The target is a bacterial protein containing an HMA (heavy-metal-associated) domain. The site spans two helices, the neighboring loops and parts of the strands, and mixes nonpolar side chains with charged ones.

Target sequence: MYKTIVGIEGMACGMCEEHICSTIKKAFEVNKVKASRSKKCAEIITELPLDEKAVRDAIAPTGYEVTSFACVEEAPKKGFFAKLFG

The binder is a 124-residue nanobody, which starts as: QVQLQESGGGLVQTGGSLRLSCKASGRLGDRDAMAWSRQAPGKQREFVASISWSSGSTYYSGSVKGRFTVSRDNAKETVYLQMNDLKPEDSAVYYCAAQIYRLERGLYRMTIYWGRGTQVTVSS

Predicted structure:
Amino acid sequence: MYKTIVGIEGMACGMCEEHICSTIKKAFEVNKVKASRSKKCAEIITELPLDEKAVRDAIAPTGYEVTSFACVEEAPKKGFFAKLFG
Amino acid sequence: QVQLQESGGGLVQTGGSLRLSCKASGRLGDRDAMAWSRQAPGKQREFVASISWSSGSTYYSGSVKGRFTVSRDNAKETVYLQMNDLKPEDSAVYYCAAQIYRLERGLYRMTIYWGRGTQVTVSS
């Protein structure tokens, strides 16, 4: 799984969080999406990495500003010993 | 809409190399990407590598980084996976994928198309 973390400025209320999530779900095949006003970001979980240009273009019509982009491999949840030995 | 045809799989010894190819039947645009995933028996399908069609930016899973290289030929609508230093745990069916963004009634919508897969078997 991949986690895409998108910095977003301009989310003033809870409806803005829903608007960002709805926009992302309409544009991409996602496993999970969550937007946070307090963290000023959206986190998107997908099977394949998302292209930065595609993400920025999908969010642009909302009028919110994308401030940052990162896409990282979502490591499986494993115990400390599994990580140490494996 | 988009059909994907993988080729290049086969049997190889540990430490060997293979090159996979995947041709898309349609044109890919500047928001599109192609990718490789794999599935071993009894396991979930896992991401291997991807390449953004316009920028050529690449992503690799940690398990293949440094050994596998994804590349593209835009003119041929083809993505490649060069697999070096192959290990028995790399044995799987390798699937090609295309992430295609299309404009539908003023909104972009992404669709993922999957190939039929090609078998890679690495003997010890």

Numbering runs sequentially along each chain, not by an antibody scheme. All structures here are computer models and all outcomes are predictions from them, not measurements. Each step modifies the current lead, the best design so far.

Step 1. In the binder's CDR3 loop, Arg109 grazes target Lys26 and Ala27, while Met110 rests on target Phe28 and shares a backbone hydrogen bond with Ala27. What follows from Arg109 to Lys with Met110 to Gln?

Result: Predicted binding is improved, and this becomes the current lead. Both new residues keep the old contacts, and binder Ile112 loses a backbone hydrogen bond to target Glu29, so the contacts do not explain the gain.

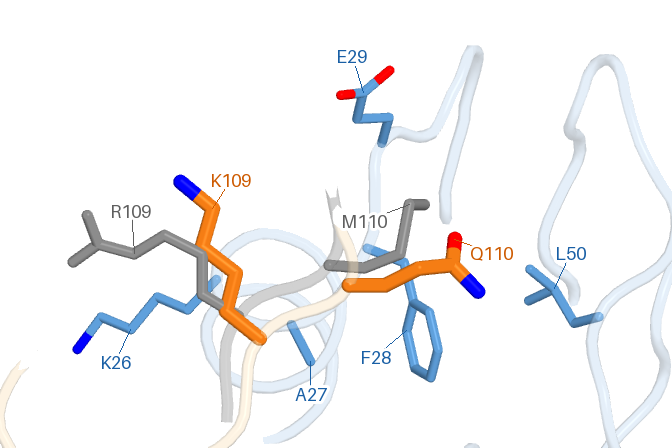
Arg109 to Lys and Met110 to Gln near target Lys26, Ala27 and Phe28, with old side chains gray, new ones orange and target residues blue. These views use one predicted model apiece and draw its polar contacts as dashes; a bond that most other predictions lack is treated as absent in the text.

Step 2. Binder Ala35, in CDR1, sits against target Leu48. How does Ala35 to Trp fare?

Result: The substitution is predicted to be very damaging, and no reliable binding pose emerges. A space suited to a methyl group probably cannot hold an indole ring.

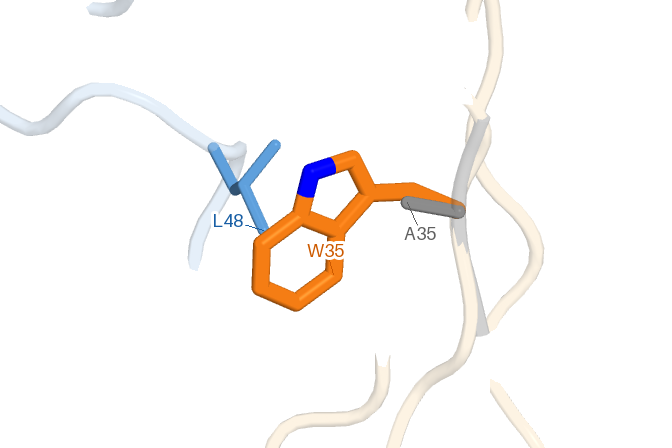
Ala35 to Trp, overlaid on the lead's pose beside target Leu48.

Step 3. Binder Arg31, in CDR1, contacts target Lys53 and Ala54 and forms a salt bridge with Asp57. In CDR3, Ala97 grazes target Leu48, while Gln99 lies against it and hydrogen-bonds to the backbone of target Pro49. What about Arg31 to Tyr, Ala97 to Val and Gln99 to Val?

Result: The combination is computed to be strongly unfavorable, leaving the pose uncertain. Valine cannot make glutamine's hydrogen bond, but any of the three could be responsible.

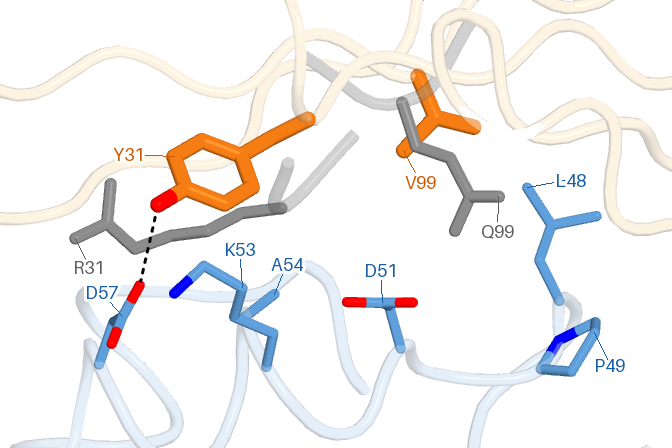
Arg31 to Tyr and Gln99 to Val, with target Leu48, Pro49 and Asp57.

Step 4. Binder Asp30, in CDR1, forms a salt bridge with target Lys53, and Ser50, in CDR2, brushes target Pro49. What do Asp30 to Trp and Ser50 to Leu do?

Result: Predicted binding is greatly reduced, with no dependable pose. Added bulk or the removed charge may be the cause.

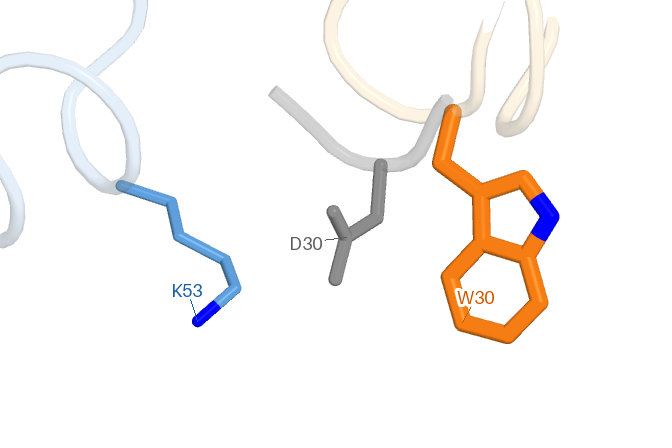
Asp30 to Trp beside target Lys53.

Step 5. What happens with binder Arg31 to Ser alone, replacing the salt-bridge partner of target Asp57?

Result: The substitution is predicted to be tolerated, with little change, and the current lead stays. Ser31 only skims target Asp51 and Lys53, and binder Asp30 loses its salt bridge too. Neither ion pair seems essential, perhaps because water competes for these charges.

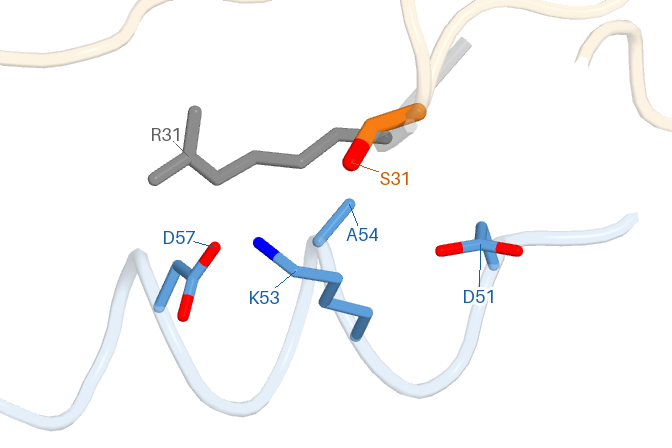
Arg31 to Ser among target Asp51, Lys53, Ala54 and Asp57.

Step 6. Binder Asp30 pairs with target Lys53, Gln99 meets target Leu48 and Pro49, and Ile112, in CDR3, lies against target Glu29 and Leu48. How do Asp30 to Glu, Gln99 to Phe and Ile112 to His perform?

Result: Together they are predicted to be very harmful, and the binder cannot be placed reliably. Disturbing two neighbors of target Leu48 is a plausible reason.

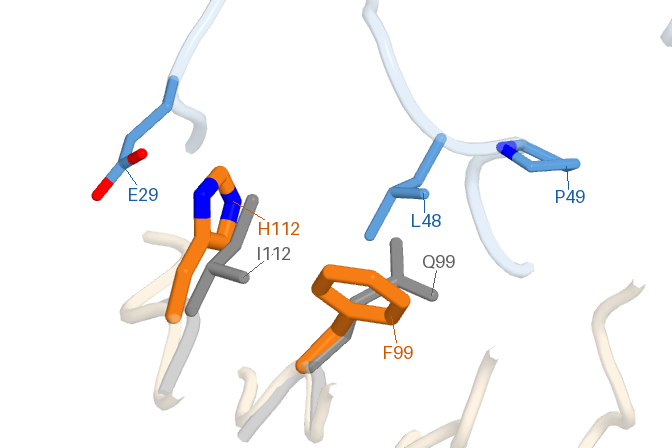
Gln99 to Phe and Ile112 to His, overlaid on the lead's pose near target Glu29, Leu48 and Pro49.

Step 7. Binder Tyr59, in CDR2, lies against target Tyr2, Pro49 and Cys71. What is the effect of Tyr59 to Ala?

Result: The modelled interaction gets much weaker. Ala59 scarcely reaches target Tyr2, and elsewhere hydrogen bonds to target Asp51 and Ala54 disappear while others form to Glu29. This nonpolar patch apparently needs a larger side chain covering it.

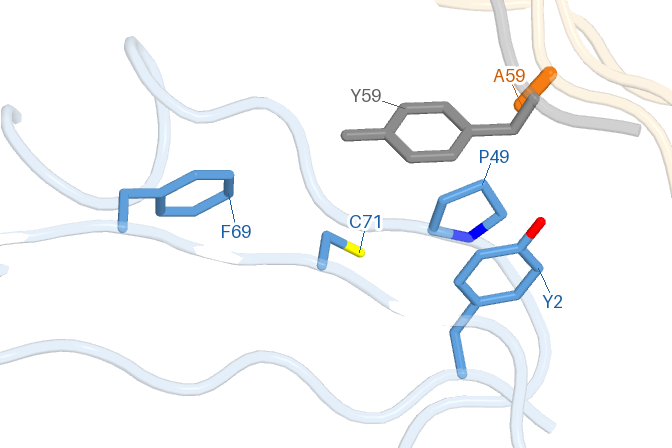
Tyr59 to Ala, with target Tyr2, Pro49 and Cys71.

Step 8. Binder Tyr59 covers that patch, Lys109 grazes target Lys26 and Ala27, and Gln110 meets target Ala27 and Phe28. What comes of Tyr59 to Gly, Lys109 to Tyr and Gln110 to Leu?

Result: Predicted binding is sharply reduced, without a trustworthy pose. Given step 7, removing the side chain at binder position 59 may be explanation enough.

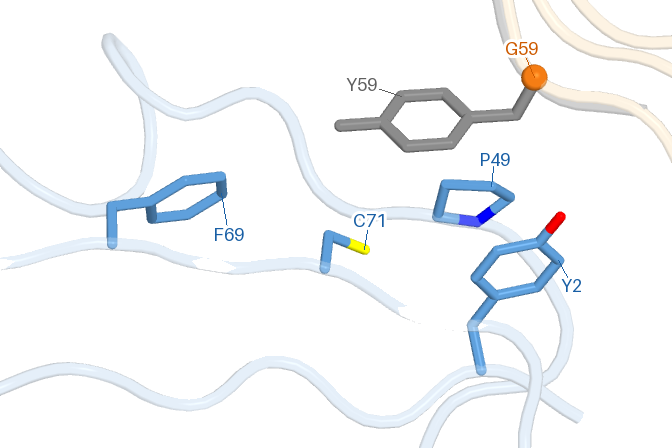
Tyr59 to Gly, overlaid on the lead's pose near target Tyr2, Pro49 and Cys71.

Step 9. Binder Tyr101, in CDR3, contacts target Phe28 and Ala54 and hydrogen-bonds to the backbone of Ala54 and Ala58. How does Tyr101 to Leu fare?

Result: It is computed to be strongly favorable and joins the current lead. Leu101 keeps the Phe28 and Ala54 contacts without the hydrogen bonds, and binder Tyr108 now reaches target Ala58. The smaller leucine may fit this nonpolar spot better and let the loop settle closer.

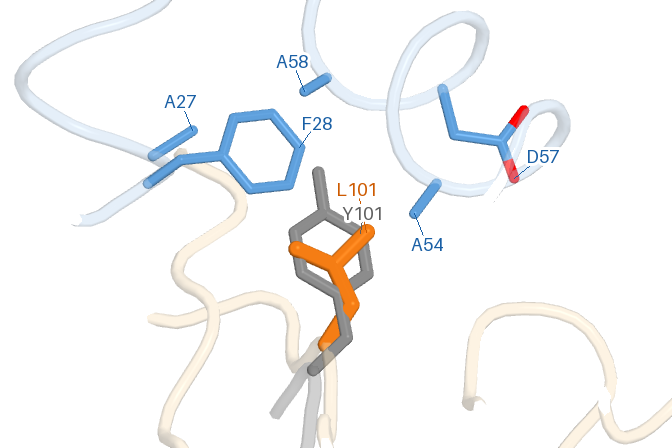
Tyr101 to Leu among target Phe28, Ala54 and Ala58.

Step 10. Binder Ala35 now lightly touches target Leu48, and Tyr59 still covers target Tyr2, Pro49 and Cys71. What about Ala35 to Arg with Tyr59 to Asp?

Result: The pair is predicted to be severely damaging, and no pose is convincing. Both put charge against nonpolar surface, where shedding water is probably costly.

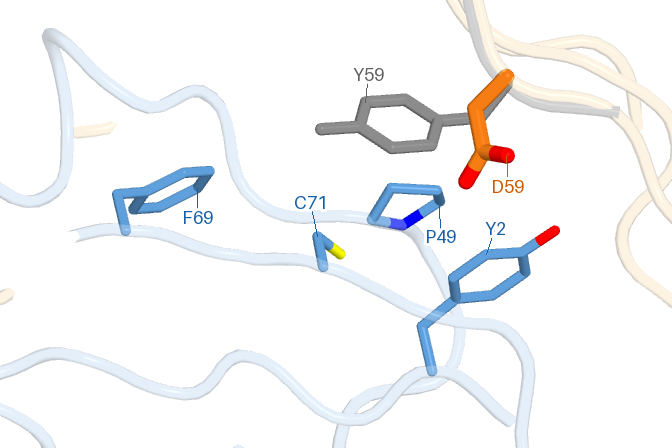
Tyr59 to Asp, overlaid on the lead's pose near target Tyr2, Pro49 and Cys71.

Step 11. Binder Arg31 pairs with target Asp57 but lies near the similarly charged Lys53, while binder Ser50 brushes target Pro49. What follows from Arg31 to Tyr with Ser50 to Phe?

Result: The modelled interaction gets weaker. Tyr31 keeps arginine's neighbors and hydrogen-bonds to target Asp57, Phe50 presses on target Pro49 and Asp51, and binder Asp30 loses its salt bridge. A phenyl ring against the charged Asp51 may be a poor match.

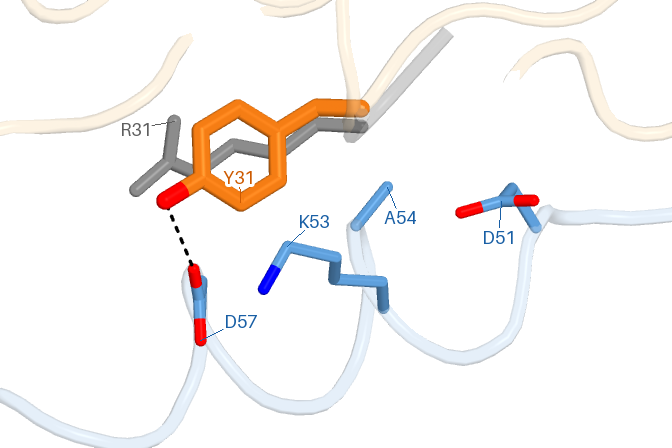
Arg31 to Tyr, with target Lys53, Ala54 and Asp57.

Step 12. What does binder Tyr59 to Glu do alone, replacing the ring that meets target Tyr2, Pro49 and Cys71?

Result: It is computed to be highly unfavorable, with no reliable pose. A carboxylate likely suits this nonpolar patch poorly, and nearby target Glu73 may repel it.

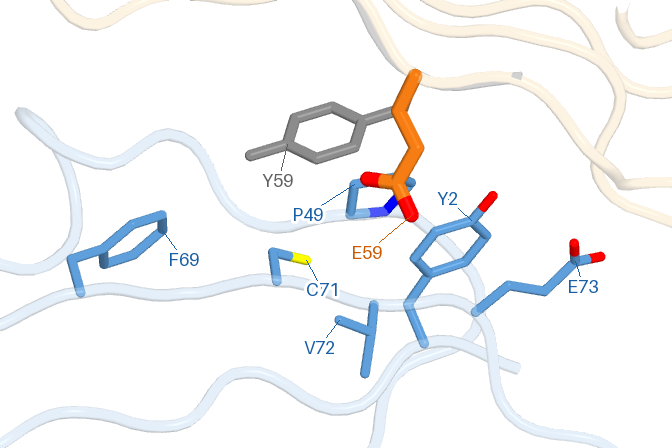
Tyr59 to Glu, overlaid on the lead's pose near target Tyr2, Pro49, Cys71 and Glu73.

Step 13. Binder Arg31 spans target Lys53, Ala54 and Asp57, its neighbor Asp32 skims target Asp51, and Ser50 brushes target Pro49. How do Arg31 to His, Asp32 to Phe and Ser50 to Ala perform?

Result: Predicted binding is greatly reduced. His31 retains only target Lys53, Phe32 finds no lasting partner, Ala50 meets target Pro49, and binder Asp30 lets go of Lys53. CDR1 may have loosened, though no single substitution can be blamed.

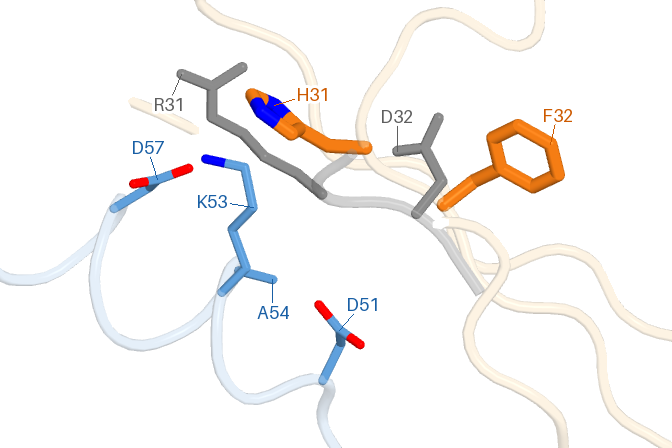
Arg31 to His and Asp32 to Phe near target Asp51, Lys53 and Asp57.

Step 14. Binder Tyr59 contacts target Tyr2, Pro49 and Cys71, while Lys109 grazes target Lys26 and Ala27. What comes of Tyr59 to Trp with Lys109 to Trp?

Result: The pair is predicted to be very harmful. Trp59 keeps Pro49 and Cys71 but loses Tyr2, and Trp109 remains peripheral. The larger ring at 59 may be the wrong shape for the patch.

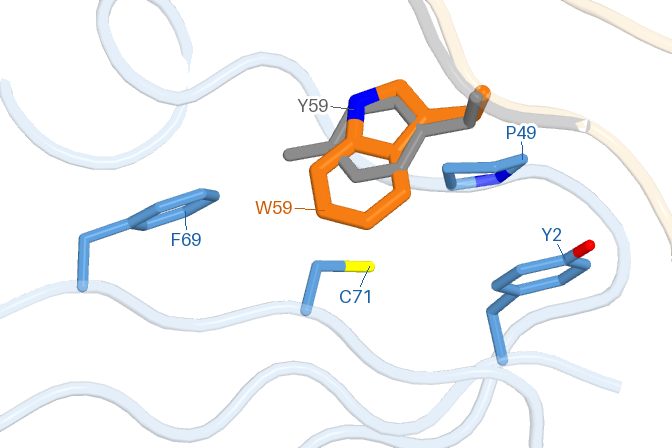
Tyr59 to Trp, with target Tyr2, Pro49 and Cys71.

Step 15. Binder Arg31 pairs with target Asp57, Tyr59 covers the patch around target Pro49, and Leu107, in CDR3, has no consistent contact. What about Arg31 to Ser, Tyr59 to Leu and Leu107 to Tyr?

Result: The set is predicted to be advantageous and becomes the current lead. Ser31 touches target Lys53 and hydrogen-bonds to Asp57, Leu59 covers target Tyr2 and Pro49, and Tyr107 reaches target Lys26. Binder Ala33 and Tyr108 gain contacts with target Asp51 and Pro61, respectively, while binder Asp30 loses its salt bridge and Tyr60 its backbone hydrogen bond to target Tyr2. Leucine plausibly preserves the nonpolar cover while CDR3 broadens its reach, but the credit cannot be divided.

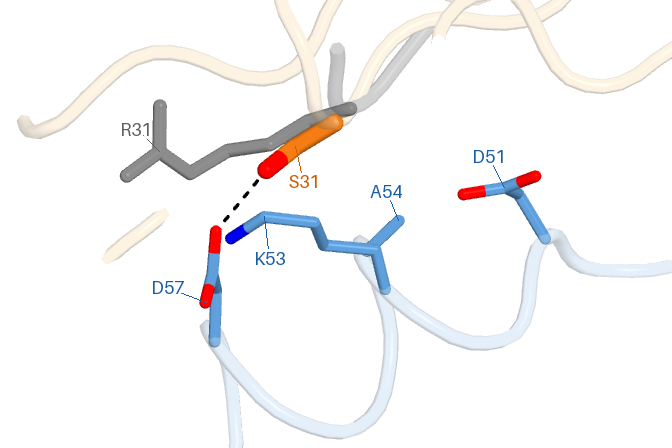
Arg31 to Ser, with target Asp51, Lys53 and Asp57.

Step 16. Binder Asp32 skims target Asp51, and binder Ser52, in CDR2, hydrogen-bonds to it. What do Asp32 to Asn and Ser52 to Glu do?

Result: They are computed to be strongly unfavorable, leaving the pose unresolved. The likely problem is Glu52, which replaces a hydrogen-bond donor with a negative charge facing another.

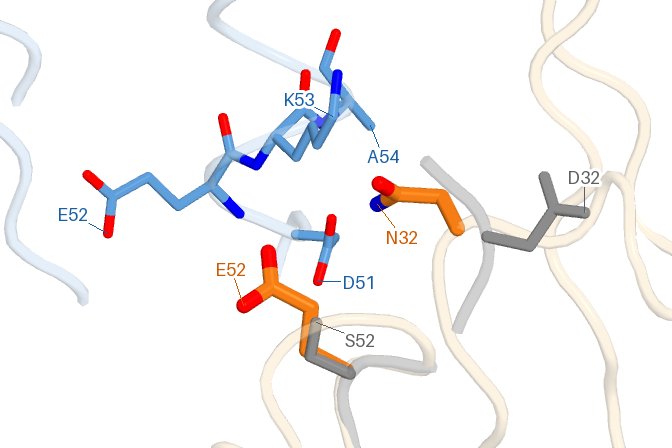
Asp32 to Asn and Ser52 to Glu, overlaid on the lead's pose near target Asp51 and Lys53.

Step 17. Binder Ser31 touches target Lys53 and hydrogen-bonds to Asp57, while binder Ile112 rests on target Leu48. How do Ser31 to Lys and Ile112 to Leu fare?

Result: Predicted binding is reduced. Lys31 forms a salt bridge with target Asp57 but sits near the positive Lys53, and Leu112 hardly reaches target Leu48. Repulsion and looser packing may outweigh the new ion pair.

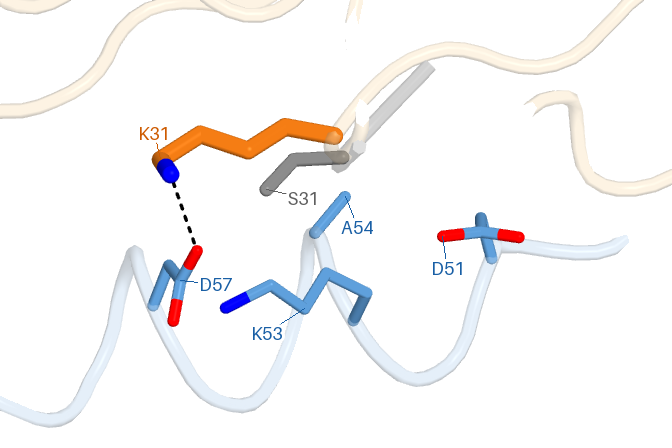
Ser31 to Lys near target Lys53 and Asp57.

The best design is the lead from step 15, with predicted binding greatly improved over the start. It carries Arg31 to Ser, Tyr59 to Leu, Tyr101 to Leu, Leu107 to Tyr, Arg109 to Lys and Met110 to Gln.

Final sequence: QVQLQESGGGLVQTGGSLRLSCKASGRLGDSDAMAWSRQAPGKQREFVASISWSSGSTLYSGSVKGRFTVSRDNAKETVYLQMNDLKPEDSAVYYCAAQILRLERGYYKQTIYWGRGTQVTVSS

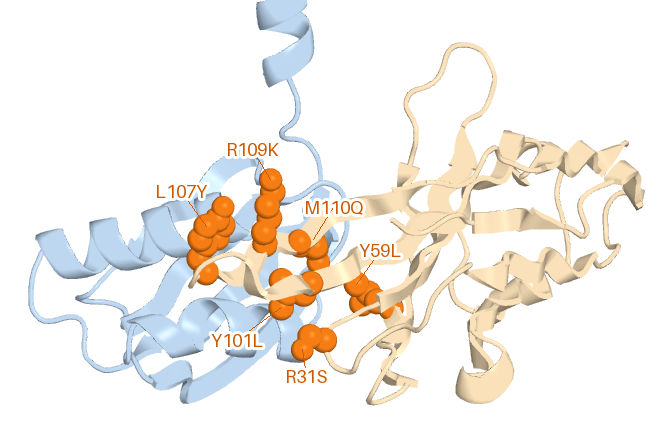
The whole final complex, with the target pale blue, the binder pale orange and side chains that differ from the start as orange spheres.

The predictions favor well-fitted cover of two nonpolar areas. Target Tyr2, Leu48 and Pro49 are covered by binder Phe47, Gln99, Ile112, Trp114 and a leucine or tyrosine at 59. Target Phe28 and Ala54 favor leucine over tyrosine at binder position 101, the clearest single gain, with binder Gln110 bonding to the target backbone nearby. Binder tyrosines at 107 and 108 extend the interface along the helices.

At the polar edge, the best model uses small hydrogen-bonding side chains, binder Ser31 for target Asp57 and binder Ser52 for target Asp51, and salt bridges appear dispensable. In the binder, the predictions argue against bulk at 35 and tiny or acidic residues at 59. Less certainly, because they were tested only in combinations, they also disfavor tryptophan at 59, large residues at 50, an acid at 52, and replacing Gln99 or Ile112.